A glutamine on one of the target's helices sits at the heart of this site, within reach of all three binding loops of the starting nanobody. The target is a bacterial DUF3349 domain-containing protein. Every structure and every effect on binding described here is predicted by computation, not measured.

Target sequence: MGKNLSPKDSELYNRIDEVLHYIWDPIRVSGVPMARDEYHSYLPQVFSLVKEDASPDQIANYLIDVVTNKIGLSESMDHALEVVNVLQDWKRVLGEKYDNL

Starting nanobody (VHH): QVQLVESGGGMVQPGGSLRLSCAASGFTFRIYAMAWVRRAPGKGPEWVSTIFGVGDFTYYADSVKGRFTISRDNAKNTLYLQMNSLKPEDTALYYCARSKGYGFSSSIEDFAYWGQGTQVTVSS

Structure prediction before any mutation:
Amino acid sequence: MGKNLSPKDSELYNRIDEVLHYIWDPIRVSGVPMARDEYHSYLPQVFSLVKEDASPDQIANYLIDVVTNKIGLSESMDHALEVVNVLQDWKRVLGEKYDNL
Amino acid sequence: QVQLVESGGGMVQPGGSLRLSCAASGFTFRIYAMAWVRRAPGKGPEWVSTIFGVGDFTYYADSVKGRFTISRDNAKNTLYLQMNSLKPEDTALYYCARSKGYGFSSSIEDFAYWGQGTQVTVSS
């Protein structure tokens, strides 16, 4: 597809992929190697929301929308916001890392 | 209120080029996935291309890959479609569309807000 990311953005994309798989993981597939790409279809939008500085509530609402309307399970705002905190921490940490290089 | 206004359509000969624009207002443009959808005479809507808020993520229908380029300018709240090597089968009313939520999709069902469309006619 048409992505050509900077080193910083490529690392952020990979970290967000890991957060979705190991931390968010609404269908509990993190221990299943054949399911490693289970959340890849949501990855471009989560990355876009994080990179374009959507609010924590906007990002959490997307995660909830995916869980409820695409996956068919329930999700709490508190849990979604916990995942968002990790996502936004990665953006901050990687921003600092690449600003020091 | 969400508003999408398409422009840039017209009549062009086969092999020609056109650039469509869509002016967006009433929402935070930069965080929404946006799409171009077209409706040929007597046919239902067909998804053409999707772009995410980060413009590096683009997707195309097989019928337009290599010929059409979707892009966006988040500072100007504007979506674009560069159409090259146009064919008669590209003749359609082209709509700018915004996703229902913030979501990703190549499915027409995930887009809820539509402009009035701009006509593209490819004929000799």
């Amino acid at each position: 597809m048409g992505k050509n990311l900077s080193p910083k953005d490529s690392e952020l994309y990979n970290r967000i992929d890991e957060v979705l798989h190991y931390i968010w993981d609404p269908i509990r597939v993190s221990g299943v190697p054949m399911a490693r790409d289970e959340y890849h279809s949501y990855l471009p939008q989560v990355f876009s929301l994080v990179k374009e500085d959507a609010s924590p509530d906007q990002i959490a609402n997307y995660l909830i929308d995916v869980v409820t309307n695409k996956i068919g399970l329930s999700e709490s705002m508190d849990h979604a916001l916990e995942v968002v905190n990790v996502l936004q921490d990665w953006k901050r940490v990687l921003g600092e890392k690449y600003d020091n290089l | 209120q969400v508003q999408l206004v398409e422009s840039g359509g017209g009549m062009v000969q086969p092999g020609g080029s056109l650039r469509l624009s869509c002016a967006a207002s009433g929402f935070t443009f930069r965080i929404y996935a946006m799409a171009w959808v077209r409706r040929a005479p007597g046919k239902g809507p067909e998804w053409v291309s999707t772009i995410f808020g980060v413009g590096d993520f683009t997707y195309y229908a097989d019928s337009v890959k290599g010929r059409f380029t979707i892009s966006r300018d988040n500072a100007k709240n504007t979506l674009y479609l560069q159409m090259n090597s146009l064919k008669p089968e590209d003749t359609a009313l082209y709509y700018c569309a915004r996703s229902k939520g913030y979501g990703f999709s190549s499915s027409i069902e995930d887009f809820a807000y539509w402009g009035q469309g701009t006509q593209v006619t490819v004929s000799s």

Residues are numbered sequentially along each chain, not by an antibody scheme, which makes that glutamine Gln45. Each variant is made from the running best, initially the starting nanobody, and compared with it.

## Asparagine at 31

What does I31N, in the binder's CDR1, do?

Prediction: The variant scores far below the starting design. Binder Ile31 rests against target Leu49 and Ala54, and its backbone hydrogen-bonds to target Gln45. With asparagine, no reliable complex emerges. A polar amide is probably a poor partner for those nonpolar side chains.

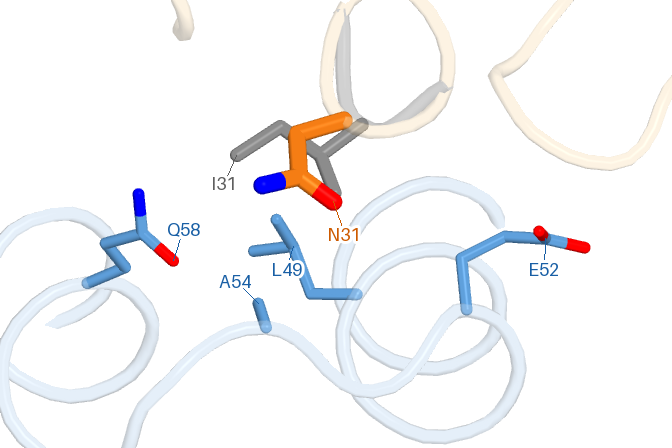
I31N beside target Leu49, Glu52 and Ala54, with the old side chain gray, the new one orange and target residues blue. The close-ups each come from a single predicted structure, whose polar contacts are dashed; the text counts only contacts that most of the models share.

## Alanine at 53

How does adding a methyl group to CDR2 with G53A affect the design?

Prediction: It becomes a far poorer predicted binder. Binder Gly53 only grazes target Ser48 and Glu52, and the alanine variant cannot be placed with confidence. Such light contacts do not explain the loss, though the loop may need glycine's small size or backbone freedom.

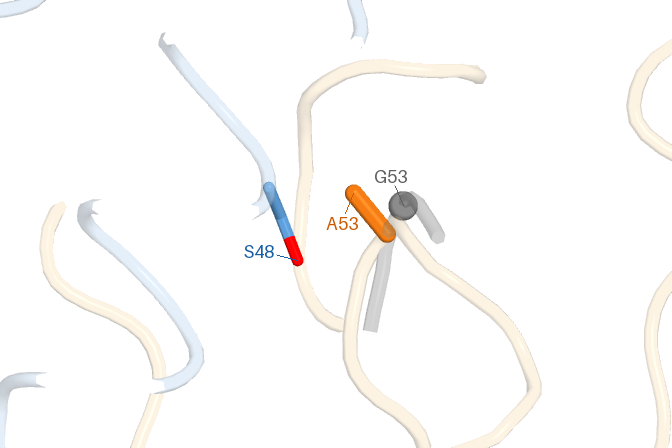
G53A next to target Ser48.

## Glutamate at 57

What happens when F57E puts an acid in place of a CDR2 ring?

Prediction: The nanobody is predicted to bind far more weakly. Binder Phe57 lies against target Lys3, Leu5, Tyr13, Pro44 and Phe47, a largely hydrophobic patch. The variant has no dependable pose, plausibly because glutamate gives up the ring's packing and brings a charge that is costly to bury.

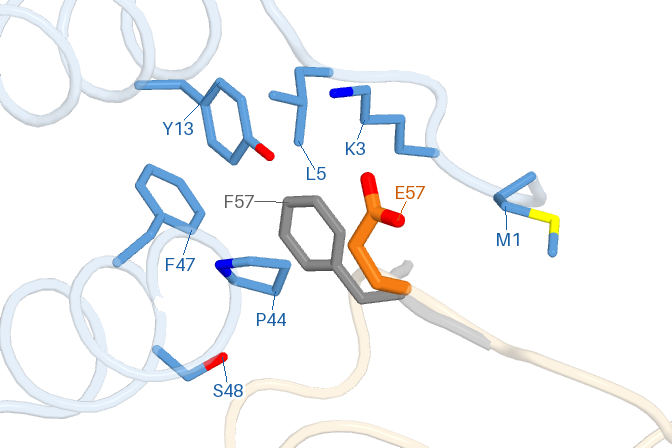
F57E among target Lys3, Leu5, Tyr13, Pro44 and Phe47.

## Leucine at 31

How does I31L, which moves a side-chain branch in CDR1, compare?

Prediction: It scores above the starting design and becomes the running best. Binder Leu31 keeps the backbone hydrogen bond to target Gln45 and the contacts with Leu49 and Ala54, and now also meets Glu52. Branching farther from the backbone seems to fit this surface better while preserving the hydrophobic character.

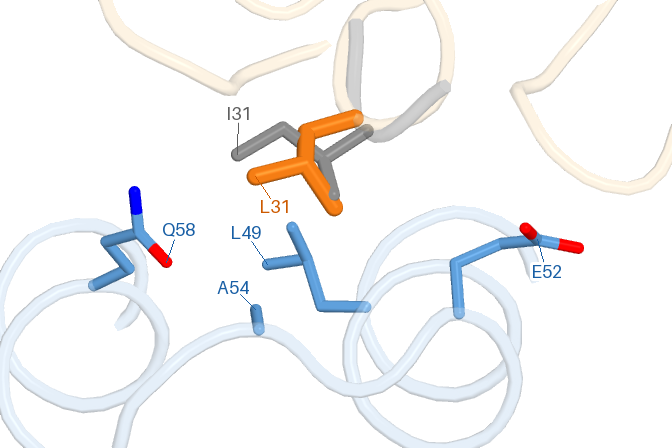
I31L with target Leu49, Glu52, Ala54 and Gln58.

## Asparagine at 53

With Leu31 carried forward, what is the effect of G53N in CDR2?

Prediction: The predicted effect is strongly negative. Glycine's light touch on target Ser48 and Glu52 gives way to an uncertain complex. Asparagine can adopt some backbone shapes typical of glycine, so its faring like alanine suggests a lack of room for a side chain.

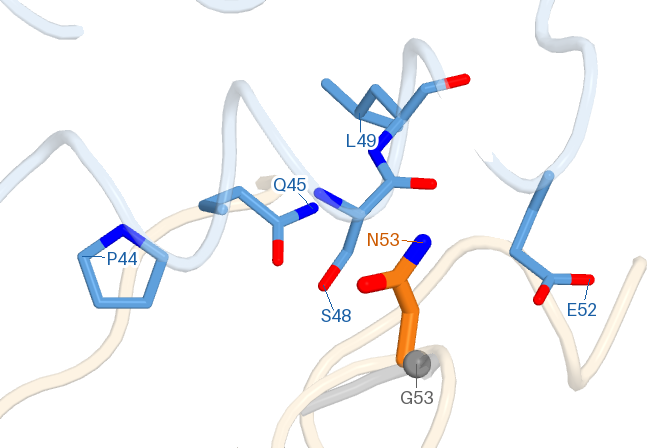
G53N near target Gln45, Ser48 and Glu52.

## Valine at 56, leucine at 103

What comes of adding hydrophobic side chains to CDR2 and CDR3 with D56V/G103L?

Prediction: Predicted binding is much weaker. In the running best, binder Asp56 contacts target Leu5, while binder Gly103 skims target Gln45 and Tyr62. The variant yields no trustworthy arrangement. Either mutation could disturb its loop, and their effects cannot be separated.

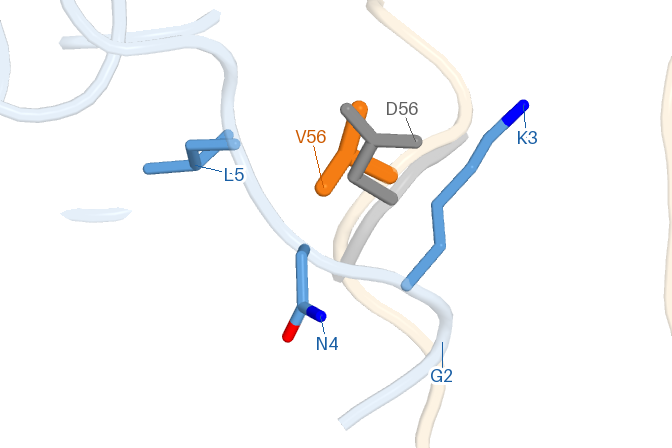
D56V alongside target Gly2, Lys3, Asn4 and Leu5.

## Serine at 31

How does the design fare with L31S in CDR1?

Prediction: It scores far below the running best. Binder Leu31 covers target Leu49, Glu52 and Ala54, whereas the serine variant's placement is unresolved. Serine is both short and polar. Together with the asparagine result, this suggests that the position needs a sizeable hydrophobic group.

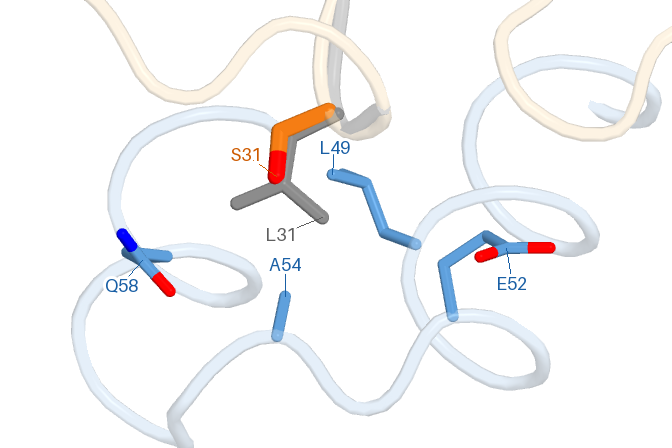
L31S near target Leu49, Glu52 and Ala54.

## Asparagine at 56, methionine at 103

What does D56N/G103M do, removing a CDR2 charge and adding a flexible CDR3 side chain?

Prediction: This variant is a much poorer predicted binder. Its pose is too uncertain to show what becomes of the contacts with target Leu5, Gln45 and Tyr62. Both variants that replace binder Gly103 fare badly, hinting at crowding, but both also remove binder Asp56, whose charge could matter instead.

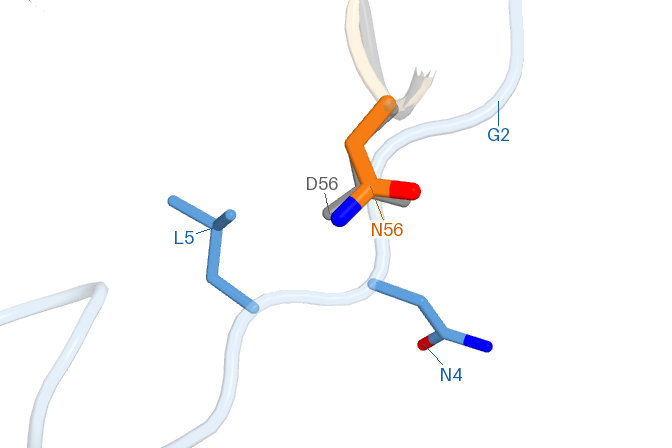
D56N beside target Gly2, Asn4 and Leu5.

## Serine at 30, proline at 53

What follows from R30S/G53P, spanning CDR1 and CDR2?

Prediction: The pair has a large negative predicted effect. Binder Arg30 leans on target Glu52 and hydrogen-bonds to its backbone, and binder Gly53 lies close to target Ser48. No convincing complex is found after the change. Rigid proline is a likely cause given the other Gly53 replacements, although losing arginine may contribute.

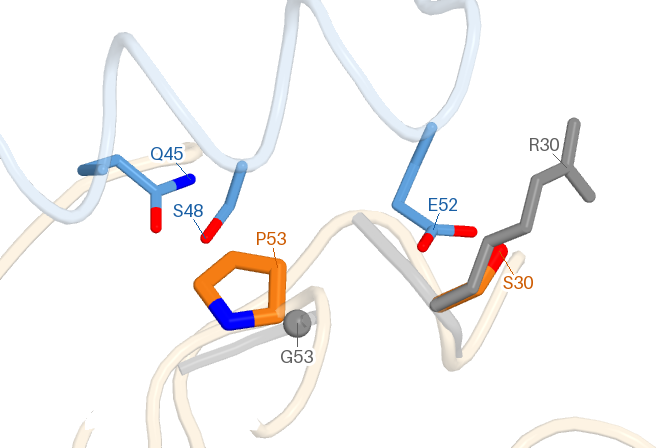
R30S/G53P with target Gln45, Ser48 and Glu52.

## Tyrosine at 57

What difference does the hydroxyl added by F57Y make in CDR2?

Prediction: The variant is predicted to bind much more weakly. In the running best, binder Phe57 nestles against target Tyr13, Pro44 and Phe47; the tyrosine version cannot be positioned reliably. As with glutamate, a polar group may be unwelcome here, or the longer side chain may not fit.

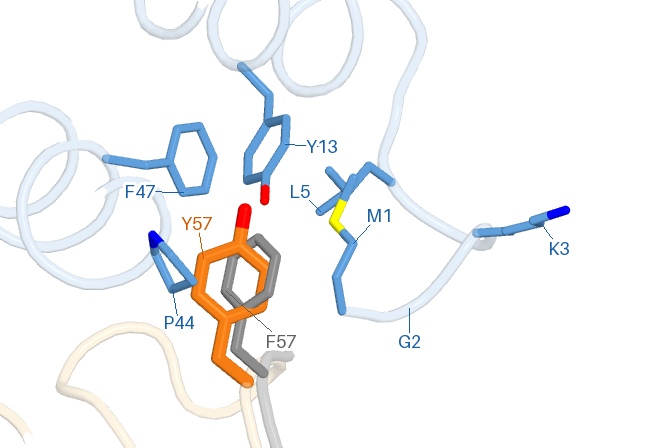
F57Y amid target Leu5, Tyr13, Pro44 and Phe47.

## Leucine at 52

How does F52L, trading a CDR2 ring for a smaller aliphatic group, turn out?

Prediction: It is predicted to bind more tightly, and joins I31L in the running best. Binder Phe52 touches target Pro44 and Gln45, whereas Leu52 touches only Pro44. Neighbouring binder Gly53 gains a backbone hydrogen bond to target Ser48, so the smaller residue may let the loop settle closer.

The gain comes despite losses elsewhere: the backbone hydrogen bond from binder Leu31 to target Gln45, and the salt bridge from binder Asp110 to target Lys70.

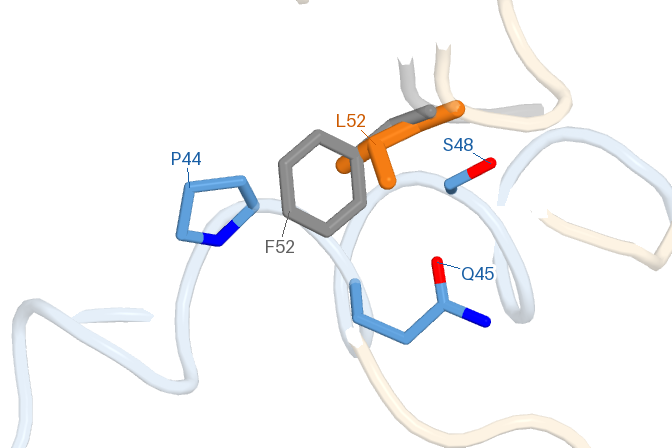
F52L next to target Pro44, Gln45 and Ser48.

## Leucine at 54, methionine at 104

What is the result of V54L/F104M, a pair of hydrophobic exchanges in CDR2 and CDR3?

Prediction: Predicted binding is far weaker. Binder Val54 fits against target Phe47, Ser48, Lys51 and Glu52, with a backbone hydrogen bond to Ser48, while binder Phe104 just brushes target Gln45. The variant has no credible pose. Valine's closer involvement makes V54L the likelier cause, but neither mutation is tested alone.

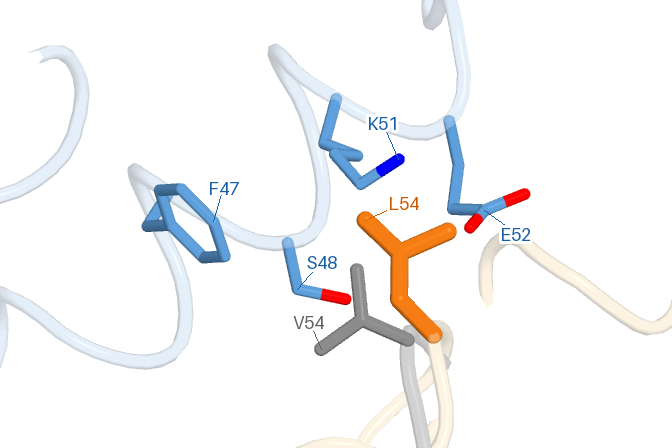
V54L with target Phe47, Ser48, Lys51 and Glu52.

## Proline at 33, threonine at 99

Where does A33P/S99T, in CDR1 and CDR3, leave the design?

Prediction: It scores far above the running best, and both mutations are carried forward. Neither binder Ala33 nor Ser99 keeps steady contact with the target. Pro33 now presses on target Gln45, while Thr99 still makes no lasting contact. Proline may add packing and stiffen CDR1, and threonine may support CDR3 from within, so the credit belongs to the pair.

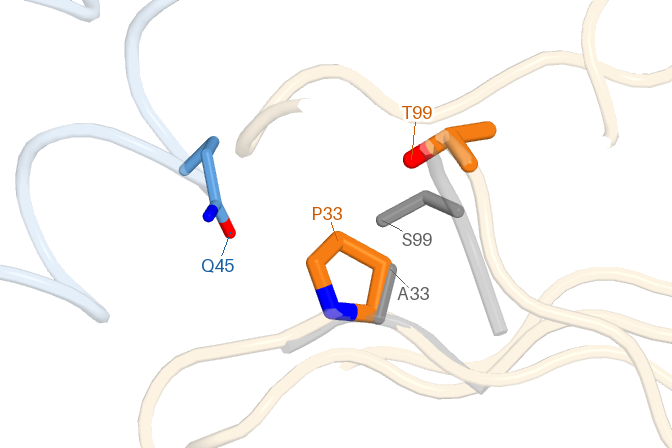
A33P/S99T shown with target Gln45.

## Lysine at 30, phenylalanine at 102

What does R30K/Y102F do, swapping a basic residue in CDR1 and removing a hydroxyl in CDR3?

Prediction: Predicted binding is essentially unchanged, and the running best stays. Like arginine, binder Lys30 contacts target Glu52 and hydrogen-bonds to its backbone. Binder Phe102 retains tyrosine's backbone hydrogen bond to target Gln45 and its packing against Leu49, Gln58 and Tyr62.

The hydrogen bond to target Gln58 disappears, as does the contact between binder Leu31 and target Leu49. The ring at 102 therefore seems to matter more than its hydroxyl.

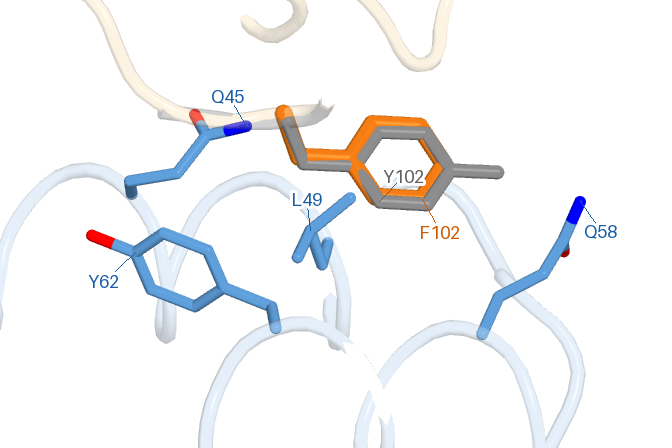
Y102F among target Gln45, Leu49, Gln58 and Tyr62.

## Lysine at 30, tyrosine at 54

How does R30K/V54Y, pairing that lysine with a ring in CDR2, perform?

Prediction: It is a poorer predicted binder than the running best. Binder Lys30 again preserves the interactions with target Glu52. Binder Tyr54 keeps valine's contacts with target Phe47, Ser48 and Lys51 and adds a hydrogen bond to Asp9, but no longer touches Glu52.

Since lysine appears tolerated in the previous variant, tyrosine is the more probable cause. A new hydrogen bond, which must compete with water, may not repay the loss of valine's compact fit.

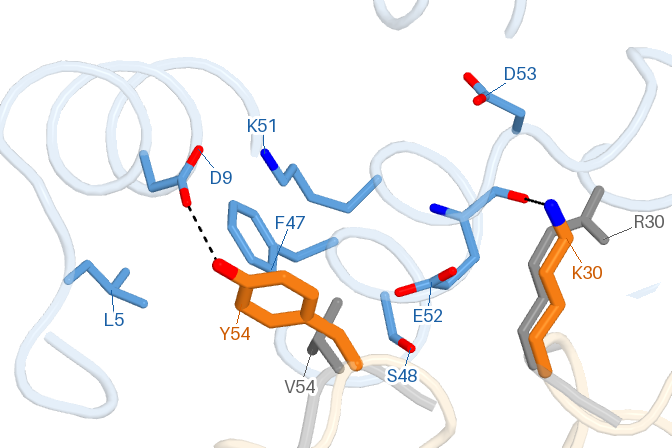
R30K/V54Y with target Asp9, Phe47, Ser48, Lys51 and Glu52.

## Serine at 30, phenylalanine at 52

What happens with R30S/L52F, which shortens a CDR1 side chain and returns the original ring to CDR2?

Prediction: The variant scores far below the running best. Binder Ser30 still touches target Glu52 but loses the hydrogen bond to its backbone. Binder Phe52 keeps contact with target Pro44 and, along with binder Tyr102, gains packing against target Gln45, which binder Phe104 loses.

Binder Gly53 also gives up its hydrogen bond to target Ser48, and binder Val54 parts from target Glu52. This fits the idea that the ring holds CDR2 away from the helix, though serine may share the blame.

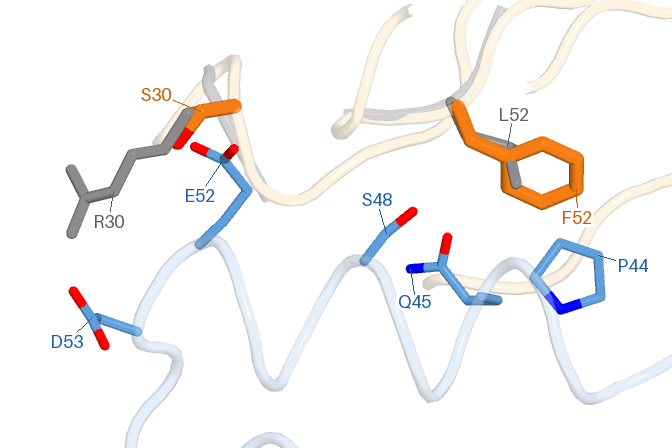
R30S/L52F near target Pro44, Gln45, Ser48 and Glu52.

## The overall best

The best design carries I31L/A33P/F52L/S99T and is a far better predicted binder than the start. Its interface is modelled with confidence, and the backbone hydrogen bond from binder Leu31 to target Gln45 is present again.

Final sequence: QVQLVESGGGMVQPGGSLRLSCAASGFTFRLYPMAWVRRAPGKGPEWVSTILGVGDFTYYADSVKGRFTISRDNAKNTLYLQMNSLKPEDTALYYCARTKGYGFSSSIEDFAYWGQGTQVTVSS

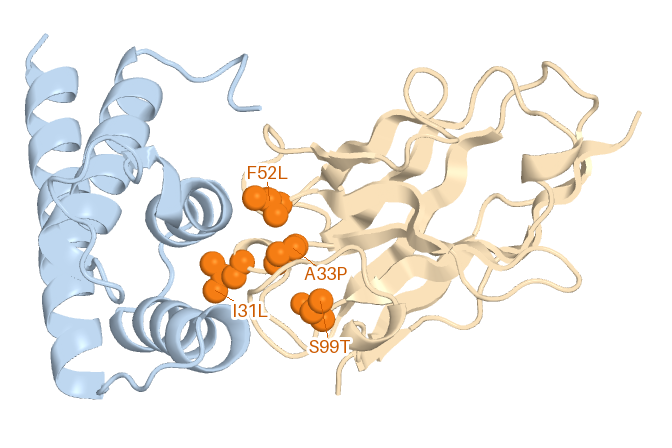
The whole final complex, with the target pale blue, the binder pale orange and the side chains changed by I31L/A33P/F52L/S99T as orange spheres.

## What does this target want from a binder?

The predictions favor close, mostly hydrophobic packing along the target helix from Pro44 to Glu52, secured by hydrogen bonds from the binder's backbone to Gln45 and Ser48.

In CDR1, they favor leucine at 31 against target Leu49 and Ala54, and a long basic side chain at 30 that reaches the backbone of target Glu52. Proline at 33 is favored in combination with threonine at 99. In CDR2, they favor leucine at 52, glycine at 53, compact valine at 54, and phenylalanine at 57 against target Tyr13, Pro44 and Phe47. In CDR3, an aromatic ring at 102 covers target Leu49 and Tyr62, and its hydroxyl appears optional.

The predictions argue against polar replacements at binder positions 31 and 57, replacing Gly53, and phenylalanine at 52. On the less certain evidence of paired mutations, they also discourage shortening residue 30, enlarging residue 54, and replacing Asp56 and Gly103 together.